# Substitutions in a minibinder against a bacterial DUF1311 domain-containing protein

The target was a bacterial DUF1311 domain-containing protein, and the sequence used may represent one domain of it. The site was a mostly helical surface with adjoining loops, presenting nonpolar, polar and charged side chains.

Target sequence: MRFACLLMAGCLGTVALQVQAATGYSQEYIQCMNFSYGKTAKLQKCVKKELKAQNKRLKKNYKTYLELNAGYRNNIRDQHTVWQRKLSQQCKLTMNTQYAQIKQGQCALEMVKDQANLYQSRSYRAGV

Starting minibinder of 65 residues: SEEEELEENLFVLEILLDFKKRVLRDDGGEMSEEQKRELISKMEKLIKRIPELKERLKEEREKND

Each step made one substitution in the best design so far and was compared with that design. All structures and changes in binding described here were predicted by a computational model, and none was measured. The model could not place the starting design on the target with confidence.

Step 1. E8Q, in the binder's first helix, left the ranking about the same. Glutamine kept the size of glutamate while removing its negative charge. Neither version had a reliable bound position, so there were no contacts to compare, and the starting design was retained.

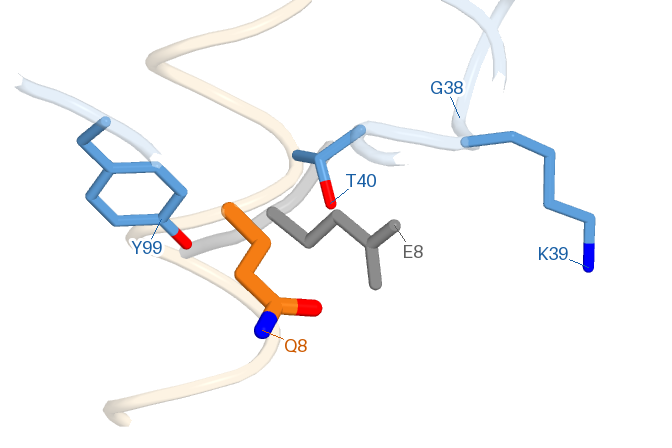
The E8Q substitution beside target Gly38, Lys39, Thr40 and Tyr99, with the old side chain in gray, the new one in orange and target residues in blue. Only one of the repeated predictions is pictured each time, with dashes for its possible hydrogen bonds; the description keeps to bonds found in a majority of the models.

Step 2. With R49M, in the second helix, the design was about as likely to bind, by the model, as before. A flexible nonpolar side chain replaced a positively charged one, but the binder's placement remained uncertain. The substitution was not kept.

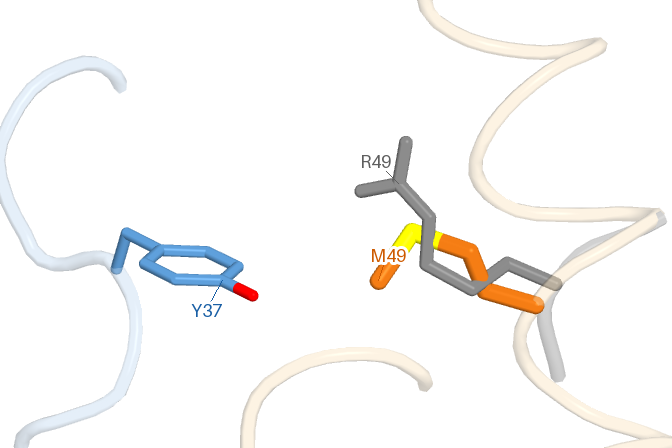
The R49M substitution, shown with target Tyr37.

Step 3. R22H, in the first helix, ranked lower than the starting design. Histidine is shorter than arginine and mostly uncharged at neutral pH, so lost reach or charge may have mattered. Neither design was placed well enough for contacts to support this reading, and the binder kept Arg22.

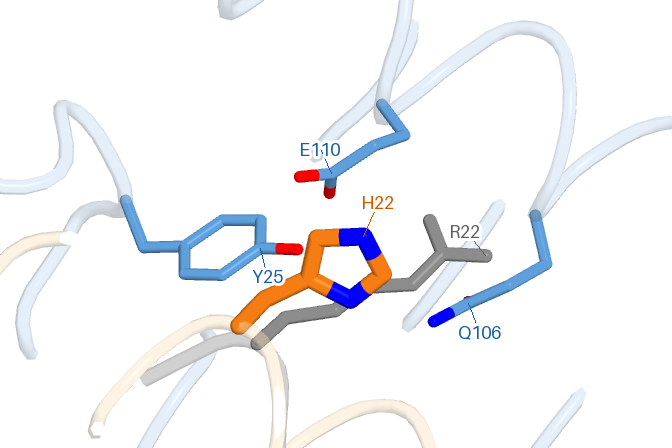
The R22H substitution, shown with target Tyr25, Gln106 and Glu110.

Step 4. I15F, in the first helix, gave a far better predicted binder. Whereas the Ile15 design had no settled position, the variant docked confidently, with binder Phe15 against target Met33, Leu43, Val47, Ile102 and Gln106. The larger aromatic side chain probably filled this mostly nonpolar pocket more completely than the branched isoleucine, anchoring the helix. This variant became the best design so far, and Phe15 was carried forward.

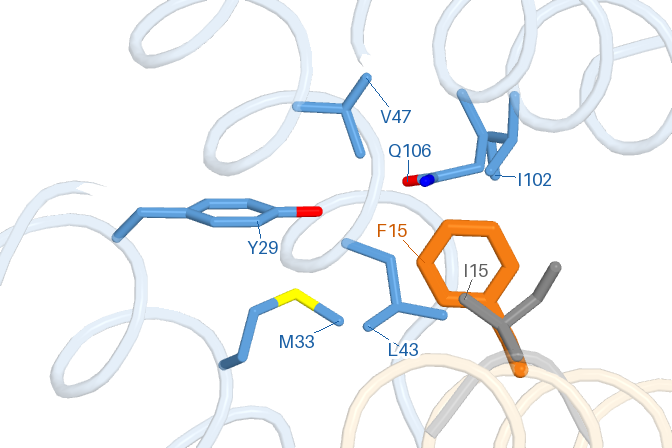
The I15F substitution among target Tyr29, Met33, Leu43, Val47, Ile102 and Gln106.

Step 5. F11R, one helical turn from binder Phe15, made the design far less likely to bind, by the model. Binder Phe11 had rested against target Thr40, Leu43, Tyr99, Ile102 and Lys103, and with arginine the complex was no longer confidently predicted. The substitution presumably cost aromatic packing while bringing a positive charge into a largely nonpolar patch beside a lysine. Phe11 was retained.

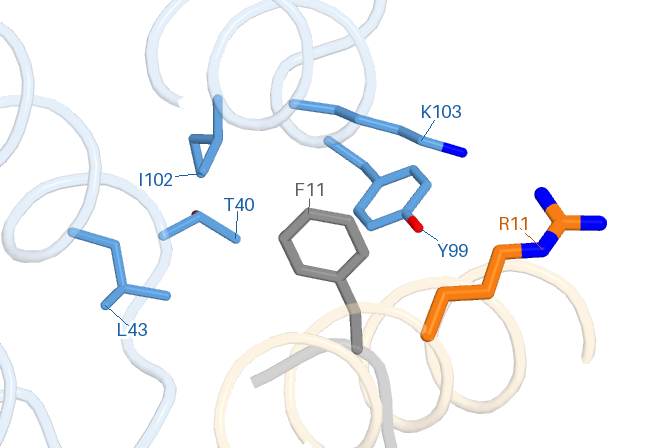
The F11R substitution among target Thr40, Leu43, Tyr99, Ile102 and Lys103.

Step 6. The charge reversal E8K was predicted to destabilize the complex. Binder Glu8 had lain against target Thr40 and hydrogen-bonded to both its side chain and its backbone, while its own backbone bonded to target Tyr99. Lys8 still touched Thr40 but made none of these bonds, and binder Val12 lost contact with target Lys39. A lysine side chain cannot accept hydrogen bonds as a carboxylate does, which probably contributed to the decline. Glu8 stayed.

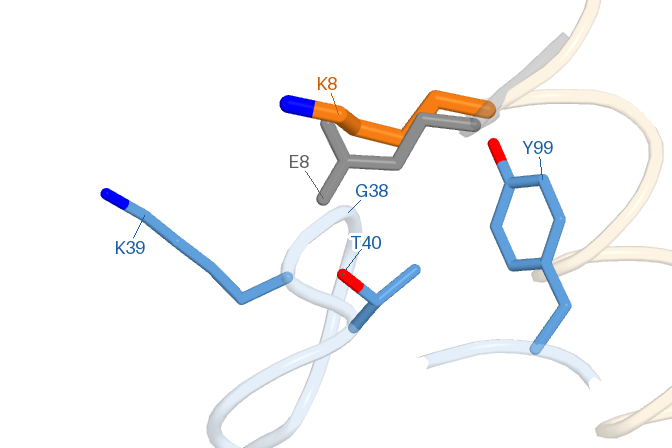
The E8K substitution beside target Gly38, Lys39, Thr40 and Tyr99.

Step 7. F11L ranked far lower than the best design so far and was discarded. Leucine preserved the nonpolar character of binder Phe11, yet the model could no longer settle on a bound arrangement. Together with the arginine result, this suggested that the patch around target Leu43, Tyr99 and Ile102 needed the size and flat face of a ring as well as hydrophobicity.

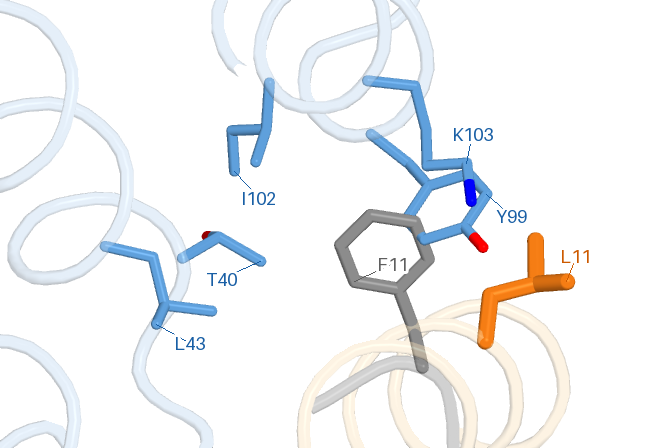
The F11L substitution among target Thr40, Leu43, Tyr99, Ile102 and Lys103.

Step 8. F19V, one turn beyond binder Phe15, produced a much poorer predicted binder. Binder Phe19 had covered target Tyr25, Tyr29, Ile30 and Met33, whereas the valine variant lacked a dependable placement. Valine was probably too short to span this aromatic and aliphatic surface, and its branching near the backbone also suits helices poorly. Phe19 was kept.

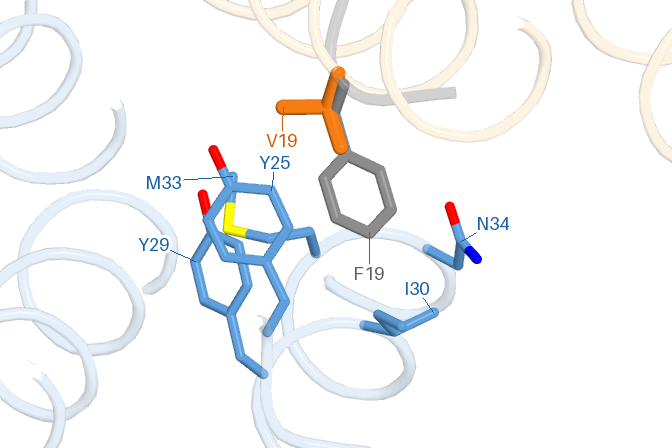
The F19V substitution, shown with target Tyr25, Tyr29, Ile30, Met33 and Asn34.

Step 9. R22K made no appreciable difference to the ranking. Binder Arg22 had contacted target Tyr25 and Glu110, forming a salt bridge with the latter, and Lys22 kept only the salt bridge. Elsewhere, binder Glu8 gained contact with target Lys39, binder Phe15 lost contact with target Val47, and binder Arg25 no longer paired with target Glu110 or lay near target Lys113. A positive charge on a long side chain thus appeared sufficient at position 22. With no gain from lysine, Arg22 remained.

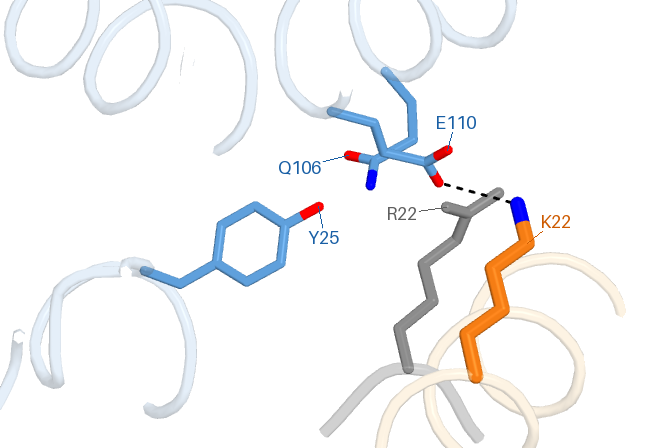
The R22K substitution beside target Tyr25, Gln106 and Glu110.

Step 10. E4D, near the start of the first helix, yielded a comparable predicted binder. Binder Glu4 only grazed target Tyr99, and the shorter Asp4 did the same. Shortening a peripheral side chain while keeping its charge apparently changed little, and the substitution was not carried forward.

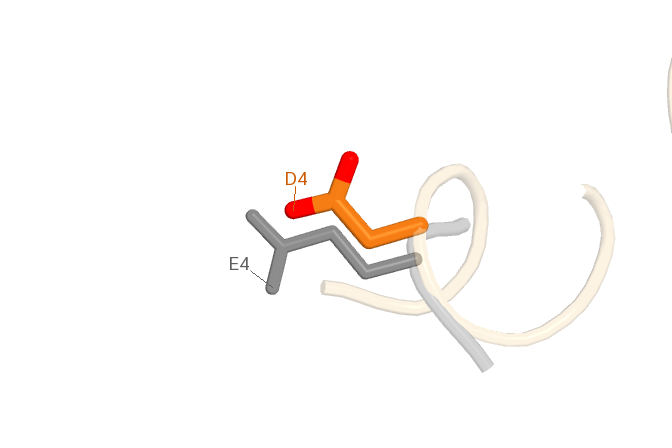
The E4D substitution, with no target residue close enough to be drawn.

Step 11. After R25N, in the first helix, the predicted stability of the complex was essentially unchanged. Binder Arg25 had formed a salt bridge with target Glu110 but also sat near the like charge of target Lys113, while Asn25 made no persistent contact. The attraction and repulsion may have roughly cancelled, so that removing both cost little. The best design so far kept Arg25.

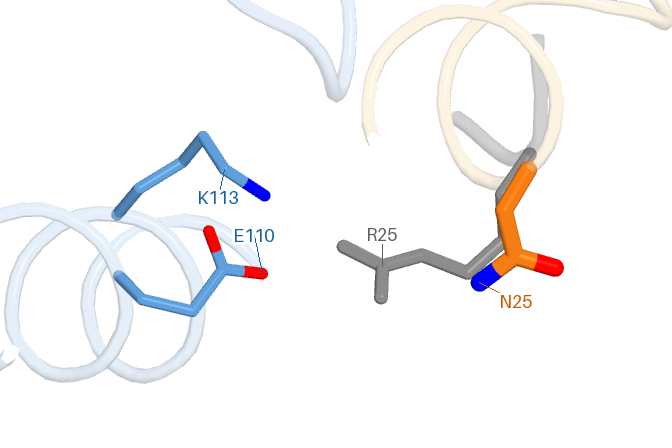
The R25N substitution, shown with target Glu110 and Lys113.

Step 12. D27F, toward the end of the first helix, was predicted to destabilize the complex severely. Binder Asp27 had lightly brushed target Thr23, Gly24 and Tyr25, and Phe27 instead lay against target Ala22 and Thr23. Binder Val12 also lost contact with target Leu43, and binder Arg25 drew away from target Glu110 and Lys113. The bulky ring may have fitted this loop only by shifting the helix at the expense of other contacts. It was rejected.

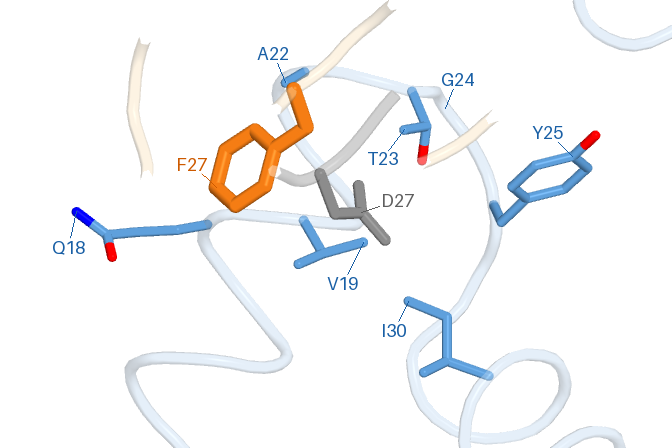
The D27F substitution, shown with target residues including Ala22, Thr23, Gly24 and Tyr25.

Step 13. V12H, in the first helix, ranked far lower. Binder Val12 had nestled against target Gly38, Lys39, Thr40 and Leu43. His12 lost Thr40 but reached target Ser36 and Tyr37, hydrogen-bonding to the Ser36 backbone. Meanwhile, binder Glu8 lost its bond to the backbone of target Thr40, and binder Phe11 lost contact with that same residue. The larger, more polar ring probably pushed this part of the helix away from Thr40, outweighing its added contacts. Val12 was retained.

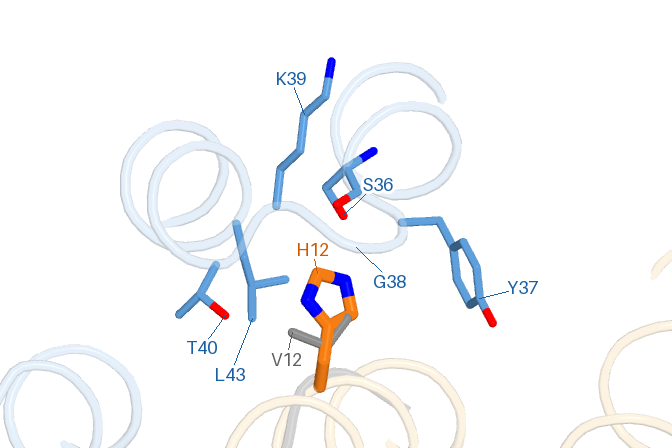
The V12H substitution among target Ser36, Tyr37, Gly38, Lys39, Thr40 and Leu43.

Step 14. By the model, the F19M variant was much less likely to bind. The packing of binder Phe19 against target Tyr25, Tyr29, Ile30 and Met33 gave way to an uncertain placement of the whole binder. Methionine is nonpolar and longer than valine, so the failure of both pointed to a need for a broad, rigid ring. Phe19 again stayed.

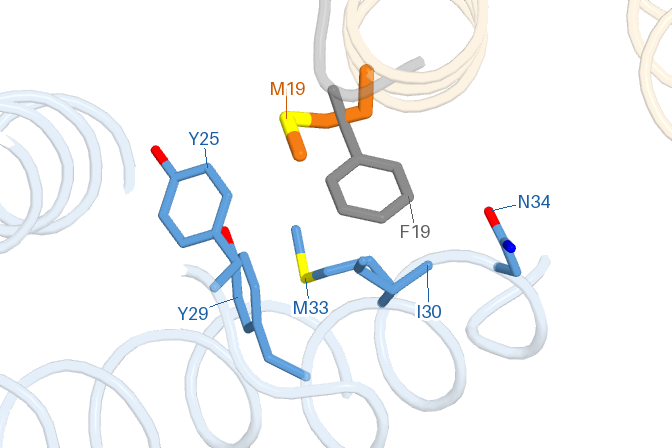
The F19M substitution, shown with target Tyr25, Tyr29, Ile30, Met33 and Asn34.

Step 15. R22P resulted in a far poorer predicted binder and was set aside. Binder Arg22 had engaged target Tyr25 and Glu110, but the proline variant could not be docked with confidence. Proline carries no charge and lacks the backbone amide hydrogen used in helical bonding, so it probably both removed the salt bridge and distorted the first helix.

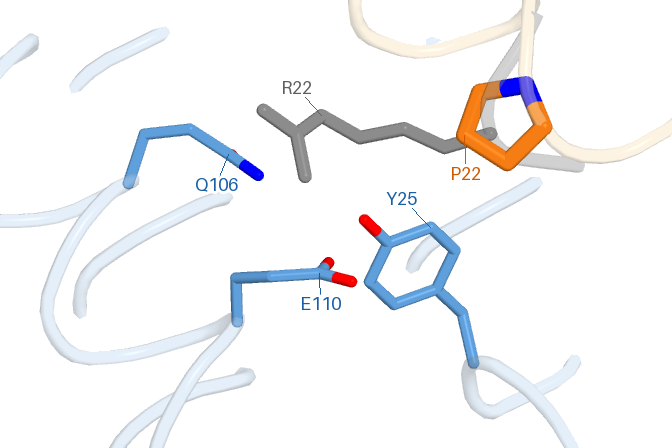
The R22P variant laid onto the earlier design's pose, with target Tyr25, Gln106 and Glu110.

Step 16. R22M ranked far below the best design so far. Binder Met22 still touched target Tyr25 but lost the packing and salt bridge with target Glu110. Binder Phe15 and Phe19 lost contact with target Val47 and Tyr25, respectively, and binder Arg25 was no longer near target Lys113. Methionine suits helices and resembles the tolerated lysine in length, so the missing positive charge was the likeliest cause, consistent with the histidine and proline results. Arg22 was kept.

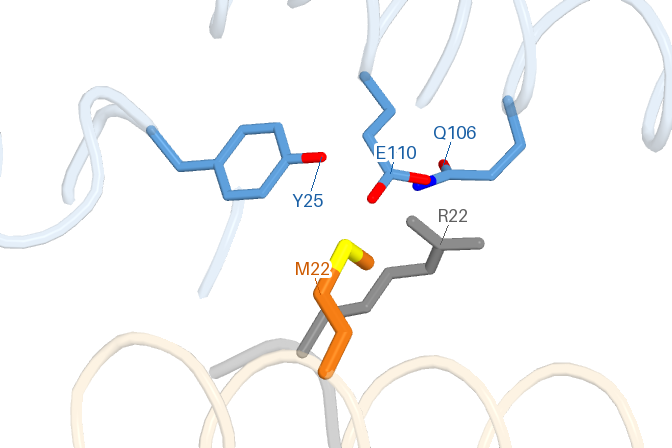
The R22M substitution beside target Tyr25, Gln106 and Glu110.

Step 17. D27N was predicted to stabilize the complex. Where binder Asp27 had only skimmed the target loop, Asn27 packed against target Gly24 and hydrogen-bonded to the backbone of target Tyr25. Binder Arg22 gained contact with target Gln106 and binder Val23 with target Ile30, while binder Val12 lost target Lys39 and binder Phe19 lost target Tyr25. Unlike aspartate or phenylalanine, asparagine offers a small neutral amide that can both donate and accept hydrogen bonds, which probably suited the loop's backbone. The substitution was kept.

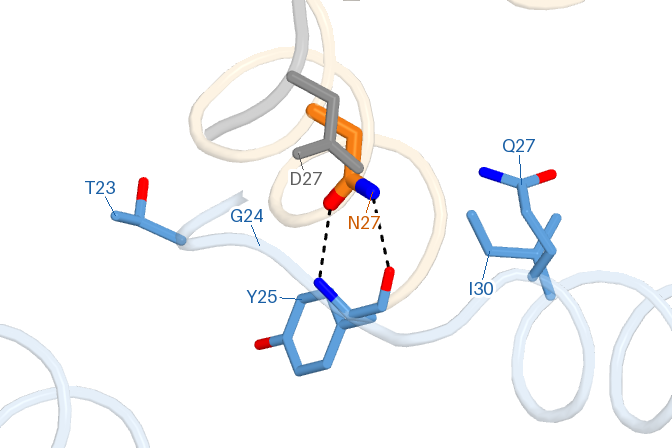
The D27N substitution beside target Thr23, Gly24, Tyr25, Gln27 and Ile30.

The best design overall combined I15F and D27N. It ranked far higher than the starting design and had a confidently predicted interface.

Final sequence: SEEEELEENLFVLEFLLDFKKRVLRDNGGEMSEEQKRELISKMEKLIKRIPELKERLKEEREKND

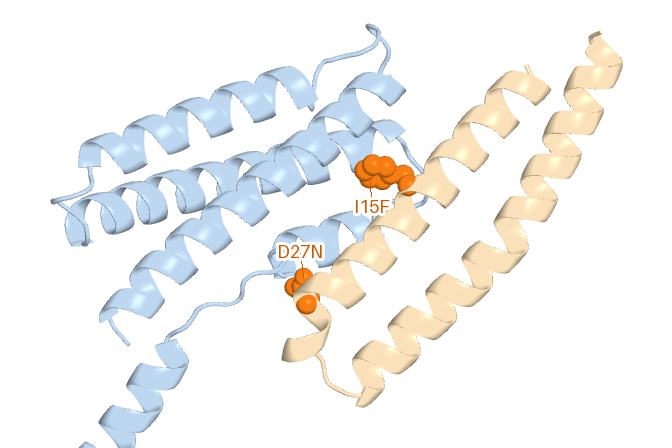
The whole final complex, with the target in pale blue, the binder in pale orange and the side chains changed by I15F and D27N as orange spheres.

For this target, the predictions favored a helix presenting phenylalanines on successive turns. Binder Phe11 lay against target Tyr99 and Ile102, Phe15 occupied the pocket around target Met33, Leu43 and Val47, and Phe19 covered target Tyr29 and Ile30. Every non-aromatic residue examined at these positions, even a hydrophobic one, left the binder without a reliable placement.

Around this core, the model preferred a hydrogen-bond acceptor such as glutamate at binder position 8 for target Thr40, and a compact nonpolar residue at position 12 for target Gly38 and Leu43. It also favored arginine or lysine at position 22 for target Glu110, and a small neutral amide at position 27 for the backbone of target Tyr25. Binder positions 4 and 25 tolerated the substitutions tried, while position 49 was examined only before the binder had a defined placement. The predictions argued against lysine at position 8, loss of the positive charge at position 22, and bulky rings at positions 12 and 27, where new local contacts came with losses elsewhere in the interface.